# Tuning a minibinder against a RimM N-terminal domain-containing protein

The target is a RimM N-terminal domain-containing protein from a Gemmatimonadota bacterium.

Target sequence: MAREGRDADRYGALAPQEGRRTRQINASARDARRVVGRLRKPHGQHGEVAVFPLVEKPGTVFVPKARLYVLDEDRKVVAGPLVIARRRSYHREWLLGFEGVTSREAVEAWRDQLVAVDE

Starting minibinder, 77 residues: QPLPGETPEEREERLKRNAERDRQLRKDYLRFFDLNQRMRQAAAGGPALSQAEQDELARLKRLDDAGRRRIDADAAQ

A model of the two together, with the target as the first chain:
């Protein structure tokens, strides 16, 4: 077991160390995240995406500086944290732009994926 | 924005219908996501879905595509 940052072992009642327990640690992280939307498609040429909200009050979730994680069907993180730089309501969806994400190509890979926040 | 010839009452009813459709889409997608994940877990050795749940998942897969097209159409207006 690699024990990088041996000082981390002093975090009190921390969970067992990682390594070959990656699967269990990942499962706990996946269970801790709340799915808040579905990335439907890119919007425009500058890295914005149309997100269909899966929560009742999306304006309290899709706020500047919020950190979103893109999940696949197994709830594995495949991108993120994406930090919201711009947001606006648009018809029945929300248009989100993220810090450092500036091209349509960068976001096309996330079409139809889920987004979640840490709980 | 009002549609041509639409009264204030008609506009409010249209907005209520759209809101109800959005609530239904959220419910359908959350159900789809739950069943889809559970089907993948079943393939990996987890609990099986009932036949009724499998039929529901198949229906939700078809509705997911239709729902995306409806959202696209509404956004184009």
């Amino acid at each position: 077991m690699a024990r990088e940052g041996r000082d981390a072992d002093r975090y009190g009642a921390l969970a067992p160390q990682e390594g070959r327990r990656t699967r269990q640690i990942n499962a706990s992280a996946r269970d801790a995240r709340r799915v808040v939307g579905r990335l439907r498609k890119p919007h425009g040429q500058h890295g914005e995406v149309a997100v269909f909200p899966l929560v009742e009050k999306p304006g309290t979730v899709f706020v500047p500086k919020a950190r979103l994680y893109v999940l696949d069907e197994d709830r594995k993180v495949v991108a993120g944290p994406l930090v919201i730089a711009r947001r606006r309501s648009y018809h029945r969806e929300w248009l989100l732009g993220f810090e450092g994400v500036t091209s349509r190509e960068a976001v096309e890979a996330w079409r139809d994926q889920l987004v979640a926040v840490d709980e | 924005q009002p549609l041509p010839g639409e009264t204030p009452e008609e506009r409010e009813e249209r907005l209520k219908r759209n809101a109800e459709r959005d609530r239904q889409l959220r419910k359908d997608y959350l159900r789809f996501f739950d069943l889809n994940q559970r089907m993948r877990q079943a393939a990996a050795g987890g609990p099986a879905l009932s036949q009724a749940e499998q039929d529901e998942l198949a229906r939700l897969k078809r509705l997911d595509d239709a729902g995306r097209r409806r959202i696209d159409a509404d956004a184009a207006q």

The site spans strands and loops of the target. It combines hydrophobic side chains (F52, L54, L114), a basic group (R38, R40, K41, R92) and a charged loop (E73, D74, R75). The binder's first helix covers the hydrophobic residues and reaches the charged loop, while its second helix faces the basic group.

All structures and binding effects described here come from computation, not from experiment. Each candidate is made from and compared with the parent, the best design so far, and mutations always refer to the binder.

## 1. F33T

F33T, in helix 1, lowers predicted affinity. In the parent, the phenylalanine ring rests against target L114. The shorter, more polar threonine may cover that leucine less well, but the candidate cannot be placed reliably on the target, so its contacts are unknown. The parent stays.

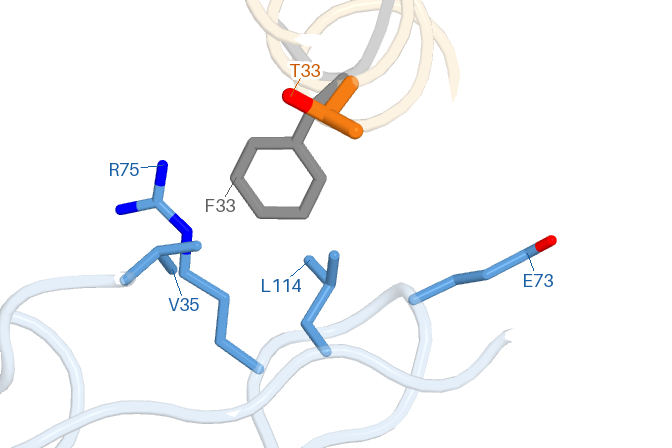
F33T overlaid on the parent's pose near target V35, E73, R75 and L114, with the old side chain gray, the new one orange and target residues blue. Dashes in these pictures mark polar contacts in a single prediction; some don't hold up in repeat predictions, and the text doesn't count them.

## 2. F33W, D64E and I71A

Combining F33W in helix 1 with D64E and I71A in helix 2 is predicted to destabilize the complex. Beforehand, binder F33 touches target L114, binder D64 pairs with target R38, and binder I71 lies against target R40 and E93. Alanine could give up packing and tryptophan could crowd its site, but no dependable pose emerges and the effects cannot be separated. None is kept.

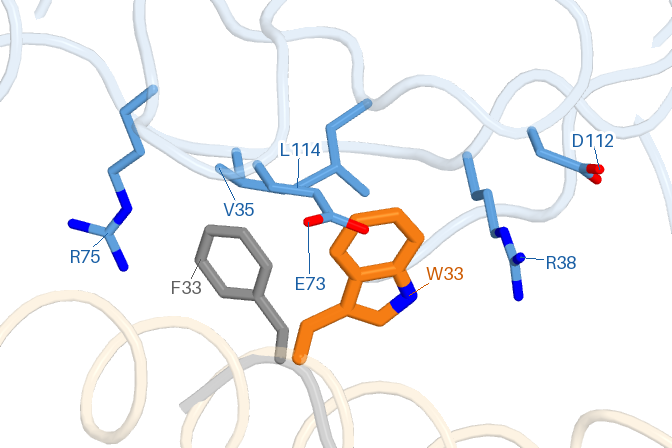
F33W on the parent's pose, among target V35, R38, E73, R75, D112 and L114.

## 3. R26F, D74P and A75E

With R26F in helix 1 and D74P and A75E in helix 2, predicted affinity falls. Binder R26 lies against target L54 and V55 in the parent, while the other two positions make no lasting contact. Proline can disrupt a helix even without touching the target, though the uncertain pose leaves the cause open. The parent is retained.

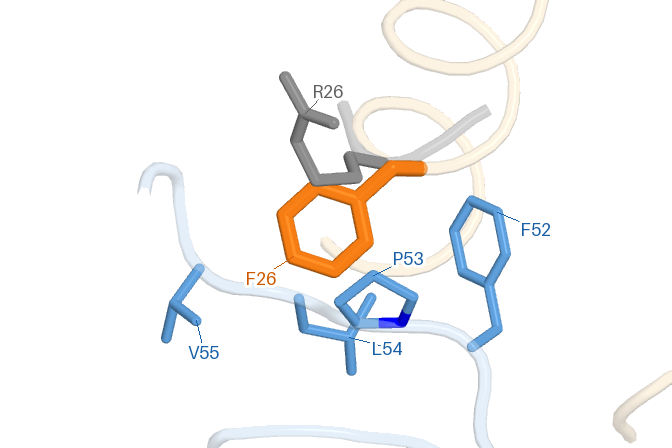
R26F on the parent's pose, beside target F52, P53, L54 and V55.

## 4. R21N

R21N, in helix 1, raises predicted affinity. The arginine only grazes target R92, and the asparagine has no persistent partner. The binder shifts, and its A75 gains a backbone hydrogen bond to target Y90. Removing a positive charge near a target arginine plausibly eases repulsion. This candidate becomes the parent.

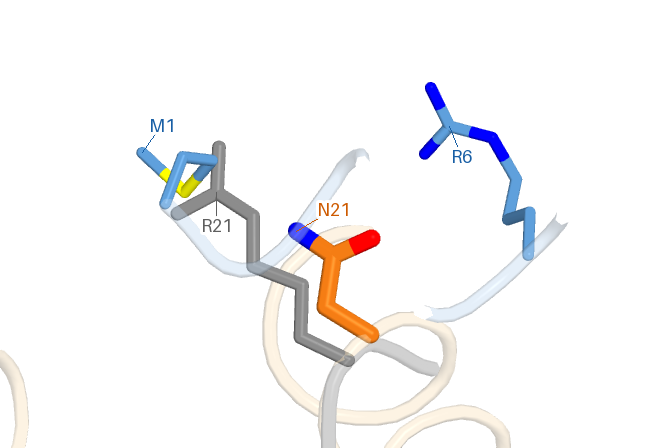
R21N with target M1 and R6, the old binder overlaid on the new pose.

## 5. R70Q

After R70Q in helix 2, predicted affinity is about the same. Neither side chain engages the target consistently. The pose moves and the bond from binder A75 to target Y90 disappears, suggesting that this bond matters little. The mutation is not carried forward.

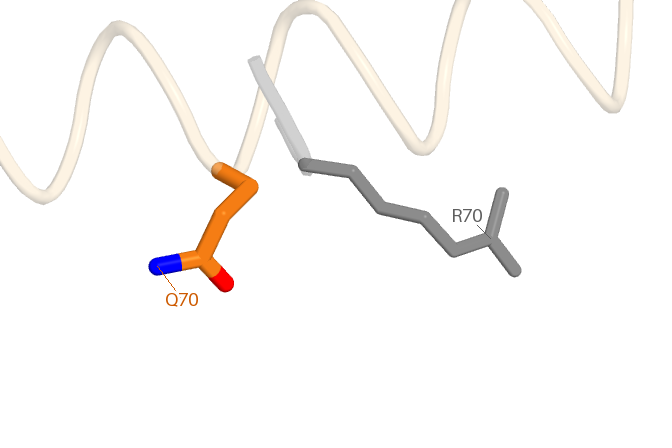
R70Q, with no target residue near enough to draw.

## 6. A48R

The loop mutation A48R leaves predicted affinity essentially unchanged. Although the pose shifts, neither alanine nor the much longer arginine finds a regular partner on the target, which probably explains the tolerance. The parent keeps its alanine.

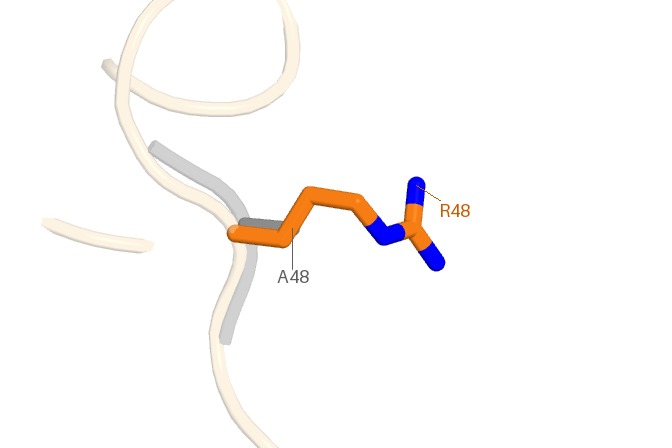
A48R, with no target residue within drawing range.

## 7. Q37A, E56W and R70F

When Q37A in helix 1 joins E56W and R70F in helix 2, predicted affinity decreases. Of the original residues, only binder Q37 holds a contact, against target R75. Trimming it may cost packing, and the new aromatic rings may be left exposed to water. Without a reliable pose these remain guesses, and the set is dropped.

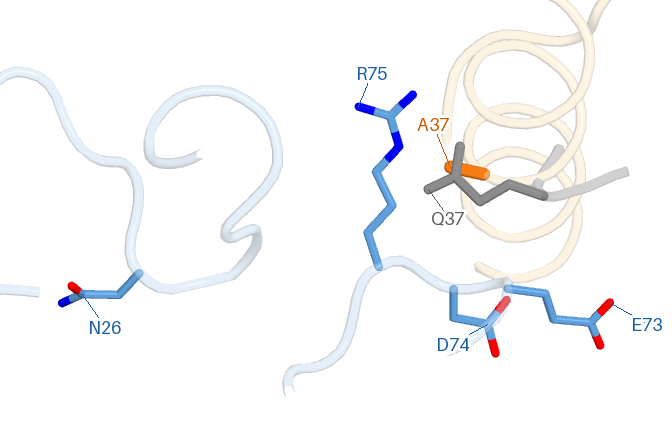
Q37A near target N26, E73, D74 and R75.

## 8. R26F

With R26F alone, predicted affinity falls sharply. In the current parent, this helix 1 arginine runs along target L54, V55 and E56 and forms a salt bridge with that glutamate. Phenylalanine replaces a flexible, charged chain with a rigid ring that may fit poorly here, although the model finds no convincing placement to confirm it. The arginine stays.

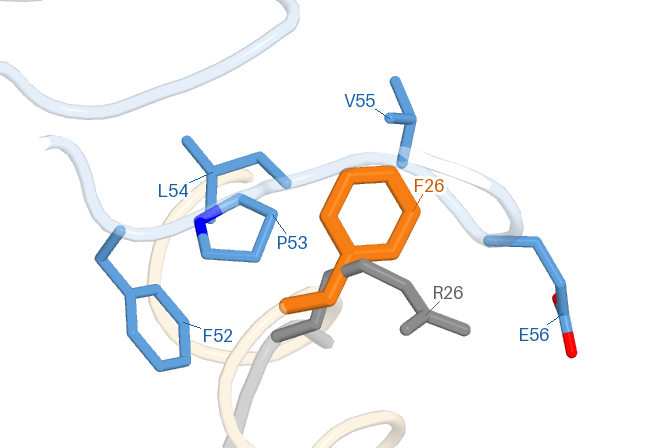
R26F on the parent's pose, beside target F52, P53, L54, V55 and E56.

## 9. R40K, E53D and A75I

R40K in helix 1, with E53D and A75I in helix 2, is predicted to destabilize the complex. Binder R40 forms salt bridges to target E73 and D74, whereas lysine reaches only the aspartate. Binder I75 touches target E93 in place of the backbone bond to target Y90, and position 53 remains out of contact.

As the pose shifts, binder D22 and Y29 gain packing, binder F33 loses some, and binder D64 parts from target R38. Arginine's broad charged tip may span the acidic pair better than lysine can, but that change is not isolated. The parent stands.

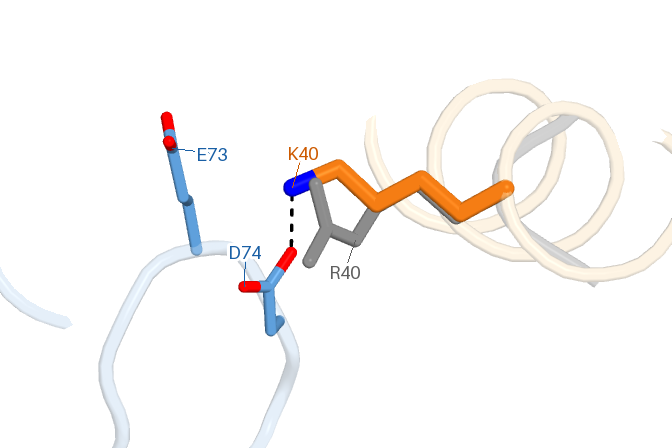
R40K facing target E73 and D74.

## 10. R59M

R59M, in helix 2, has little effect on predicted affinity. Neither residue keeps contact with the target, so the positive charge appears dispensable. A shift in pose again breaks the bond between binder A75 and target Y90 at no evident cost. The parent is unchanged.

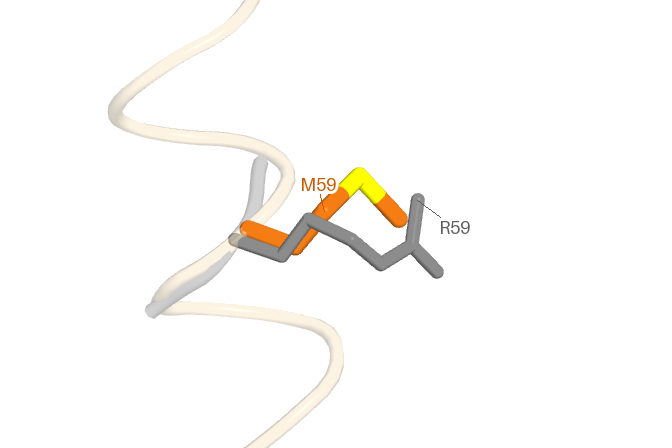
R59M, with no target residue close enough to appear.

## 11. R59G

With R59G at the same position, predicted affinity holds about level. Glycine also lacks a target partner, and the shifted pose loses the same bond to target Y90. Glycine usually weakens helices, but any such cost does not show in this prediction. It is not adopted.

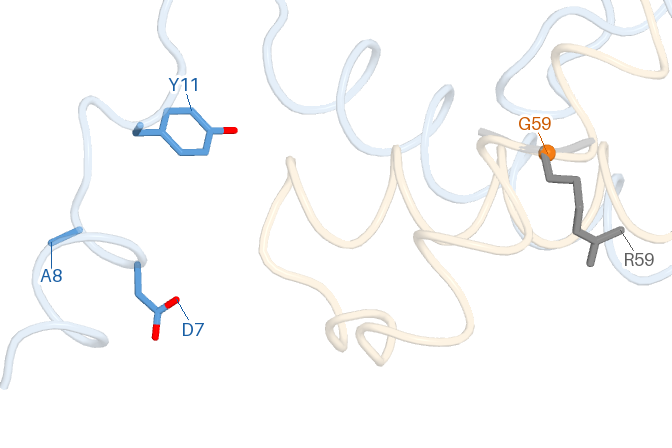
R59G near target D7, A8 and Y11.

## 12. R68K

R68K, in helix 2, is predicted neither to stabilize nor to destabilize the complex appreciably. In a shifted pose, lysine leans on target R40 and forms a salt bridge with target D112. Like arginine, however, it places a positive charge beside target R38, so any repulsion there probably persists. The parent carries on.

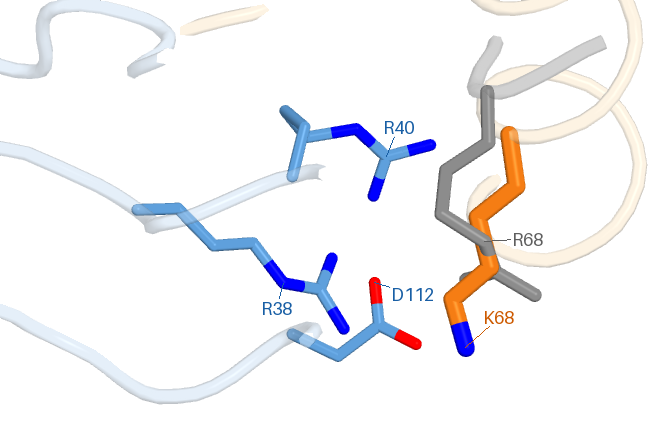
R68K among target R38, R40 and D112.

## 13. D64T

D64T, in helix 2, produces a large increase in predicted affinity. The aspartate forms a salt bridge with target R38, while threonine makes no sustained contact, so the local change does not explain the result.

The binder also repositions. Its N18 now touches target R92, and its D22 settles against target F52 and R92. Salt bridges from binder D72 to target K41 and from binder D74 to target R92 are lost, along with the bond to target Y90. One reading is that releasing target R38 lets helix 1 seat better. The candidate becomes the parent, carrying R21N and D64T.

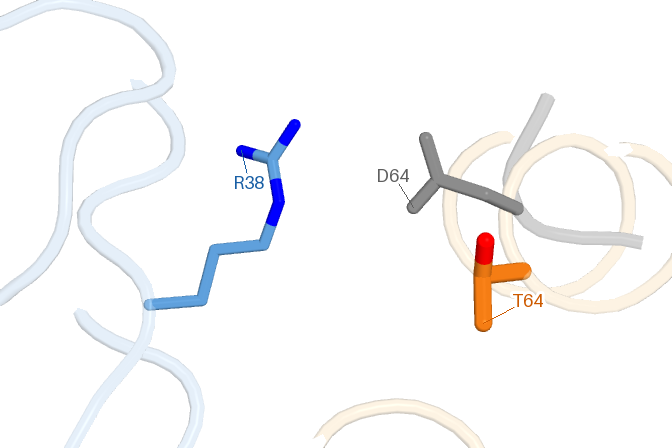
D64T beside target R38.

## 14. F33T, Q37L and R68F

With F33T and Q37L in helix 1 and R68F in helix 2, predicted affinity rises. Binder T33 gives up the ring's contacts with target R38 and L54, but still touches target L114, keeps the backbone hydrogen bond to target R75 and adds a side-chain bond to it. Binder L37 covers target D74 as well as R75.

Binder F68 loses arginine's salt bridge to target D112 but removes the like charge beside target R38. Its ring lies against target R38, R40 and F52, and there is a backbone hydrogen bond to target R40. Aromatic rings generally sit well against the flat ends of arginines.

No single mutation can take the credit. F33T lowers predicted affinity in candidate 1, so here it is either better accommodated or outweighed. All three pass into the new parent.

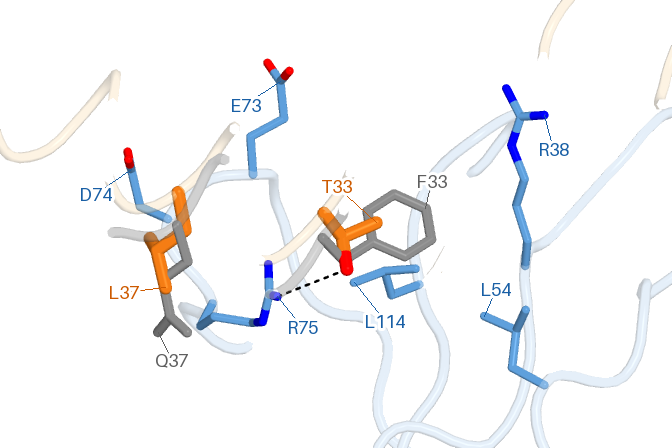
F33T and Q37L with target R38, L54, E73, D74, R75 and L114.

## 15. R26K

R26K, in helix 1, leaves predicted affinity about where it was. Lysine preserves the packing against target L54 and V55, loses touch with target E56, and donates a hydrogen bond to the backbone of target V55. One long, flexible cation seems able to replace another here. The parent keeps arginine.

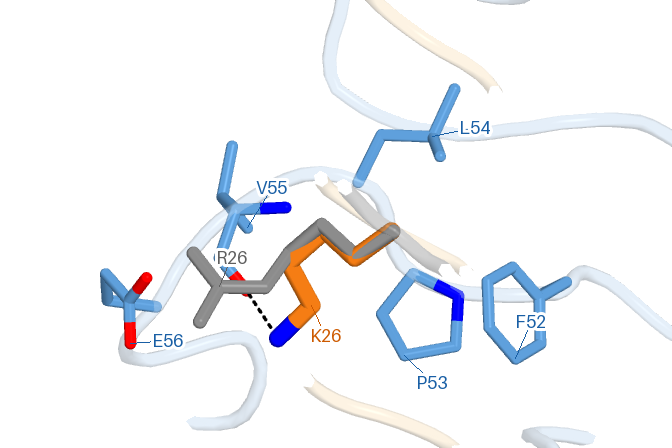
R26K alongside target F52, P53, L54, V55 and E56.

## 16. R26A

Following R26A, predicted affinity shows no clear change. Alanine reaches only target L54, while binder L30 gains contact with target V35 and binder D74 with target R92. Neither length nor charge seems essential in this parent, which suggests that R26F suffers from the ring's shape, though it was tested in earlier parents. Alanine is not carried forward.

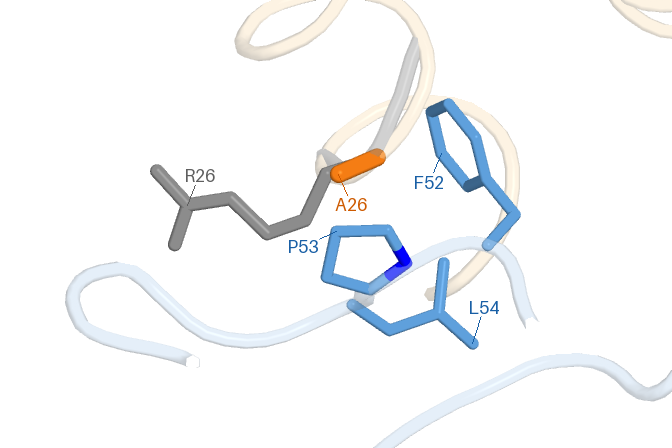
R26A next to target F52, P53 and L54.

## 17. D72E

D72E, in helix 2, is roughly neutral for predicted affinity. Aspartate forms salt bridges with target R40 and K41 but sits near the like charge of target E93, whereas glutamate simply rests against target R40. Binder F68 loses its hold on that arginine, binder A75 leaves target H91, and binder D74 gains packing with target R92. Lost attraction and relieved repulsion may balance. The parent remains.

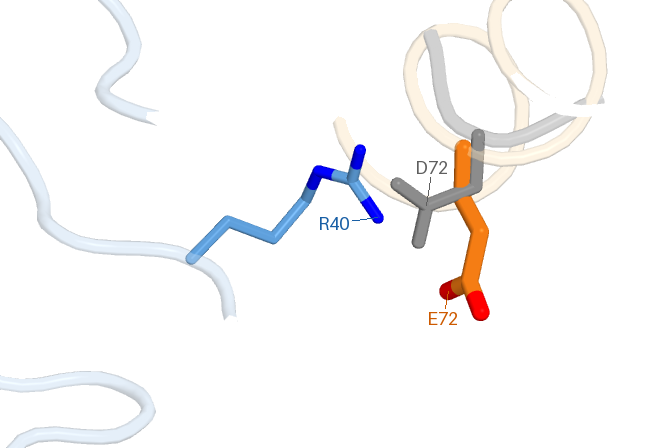
D72E beside target R40.

## 18. N18D, D22M and D72Y

Together, N18D and D22M in helix 1 and D72Y in helix 2 decrease predicted affinity. The salt bridge to target R92 moves from binder position 22 to 18, while methionine maintains packing with target F52 and R92. Tyrosine trades the salt bridges of binder D72 for a hydrogen bond to target R38 and packing against target R40.

Elsewhere, binder T33 leaves target L114, binder F68 leaves target R40, and binder R59 approaches the like charge of target R10. D72E sheds similar contacts around target R40 without penalty, so those losses alone are unlikely to be the cause. The set is discarded.

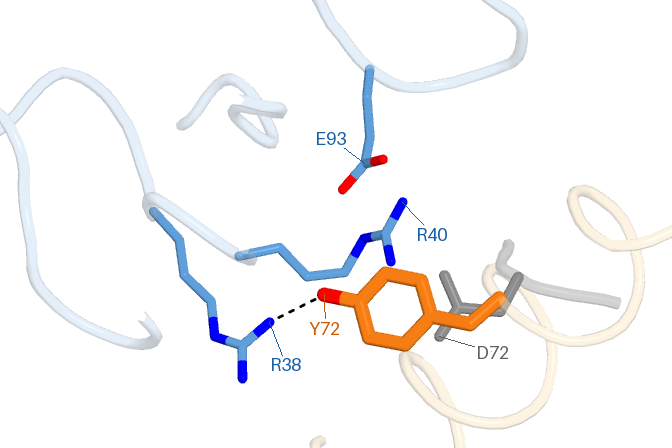
D72Y among target R38, R40 and E93.

## 19. L25I, R26N and F68E

L25I and R26N in helix 1, combined with F68E in helix 2, are predicted to destabilize the complex greatly. Binder I25 retains target F52 and adds target Y11, while binder N26 touches only target L54. Binder E68 replaces the ring's packing and the backbone bond with salt bridges to target R38 and R40. Binder I71 gains contact with target R40, but binder D22 loses its packing and binder T33 its backbone bond to target R75.

Since alanine is tolerated at position 26, losing the ring at 68 is a plausible cause, though it is not isolated. The parent is kept.

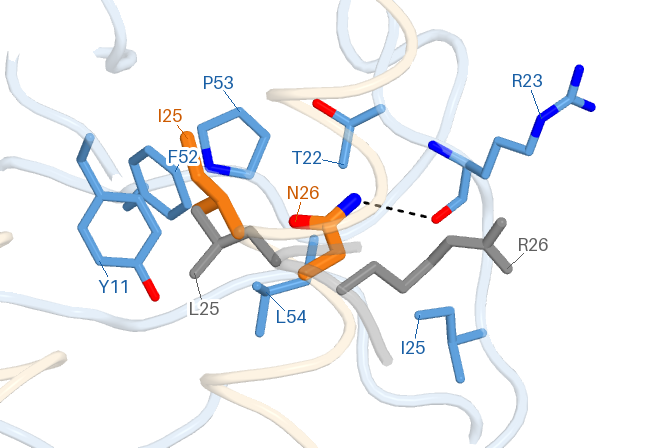
R26N and L25I with target Y11, T22, R23, I25, F52, P53 and L54.

## The resulting design and what the target favors

Candidate 14 is the best design overall. It carries R21N, F33T, Q37L, D64T and R68F, its interface is modelled with confidence, and its predicted affinity is far above that of the start.

Final sequence: QPLPGETPEEREERLKRNAENDRQLRKDYLRFTDLNLRMRQAAAGGPALSQAEQDELARLKRLTDAGFRRIDADAAQ

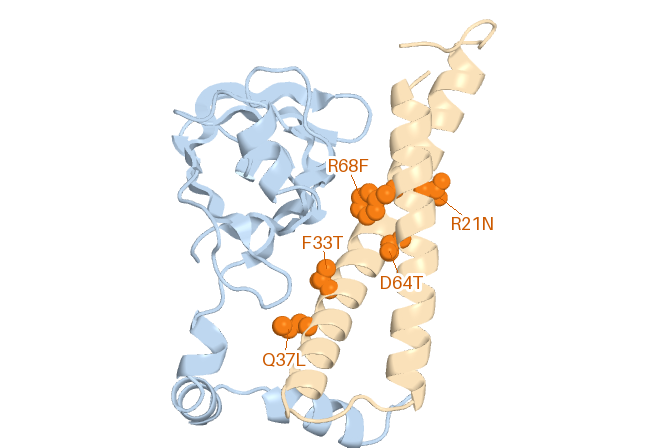
The final complex, with the target pale blue, the binder pale orange and side chains that differ from the start as orange spheres.

On helix 1, the predictions favor a design with hydrophobic or aromatic residues at binder positions 25, 29 and 30, covering target F52 and L54. Charged contacts flank this patch, with binder D22 meeting target R92 and binder R40 meeting target E73 and D74. Binder T33 and N36 offer hydrogen bonds to the target's charged loop and binder L37 adds packing, although T33 and L37 are supported only in combination with F68.

On helix 2, the favored design presents aromatic F68 and aliphatic I71 to target F52 and the nearby arginines. Binder position 72 accepts either acidic residue, and position 64 does far better with neutral threonine than with aspartate. On helix 1, asparagine is preferred to arginine at 21, and position 26 accepts arginine, lysine or alanine. Single changes at binder positions 48, 59 and 70 make little difference.

The predictions argue against phenylalanine at binder position 26, and against assuming that every target arginine needs an acidic partner. Near target R38, they favor designs that offer neutral side chains and packing over those that offer a salt bridge.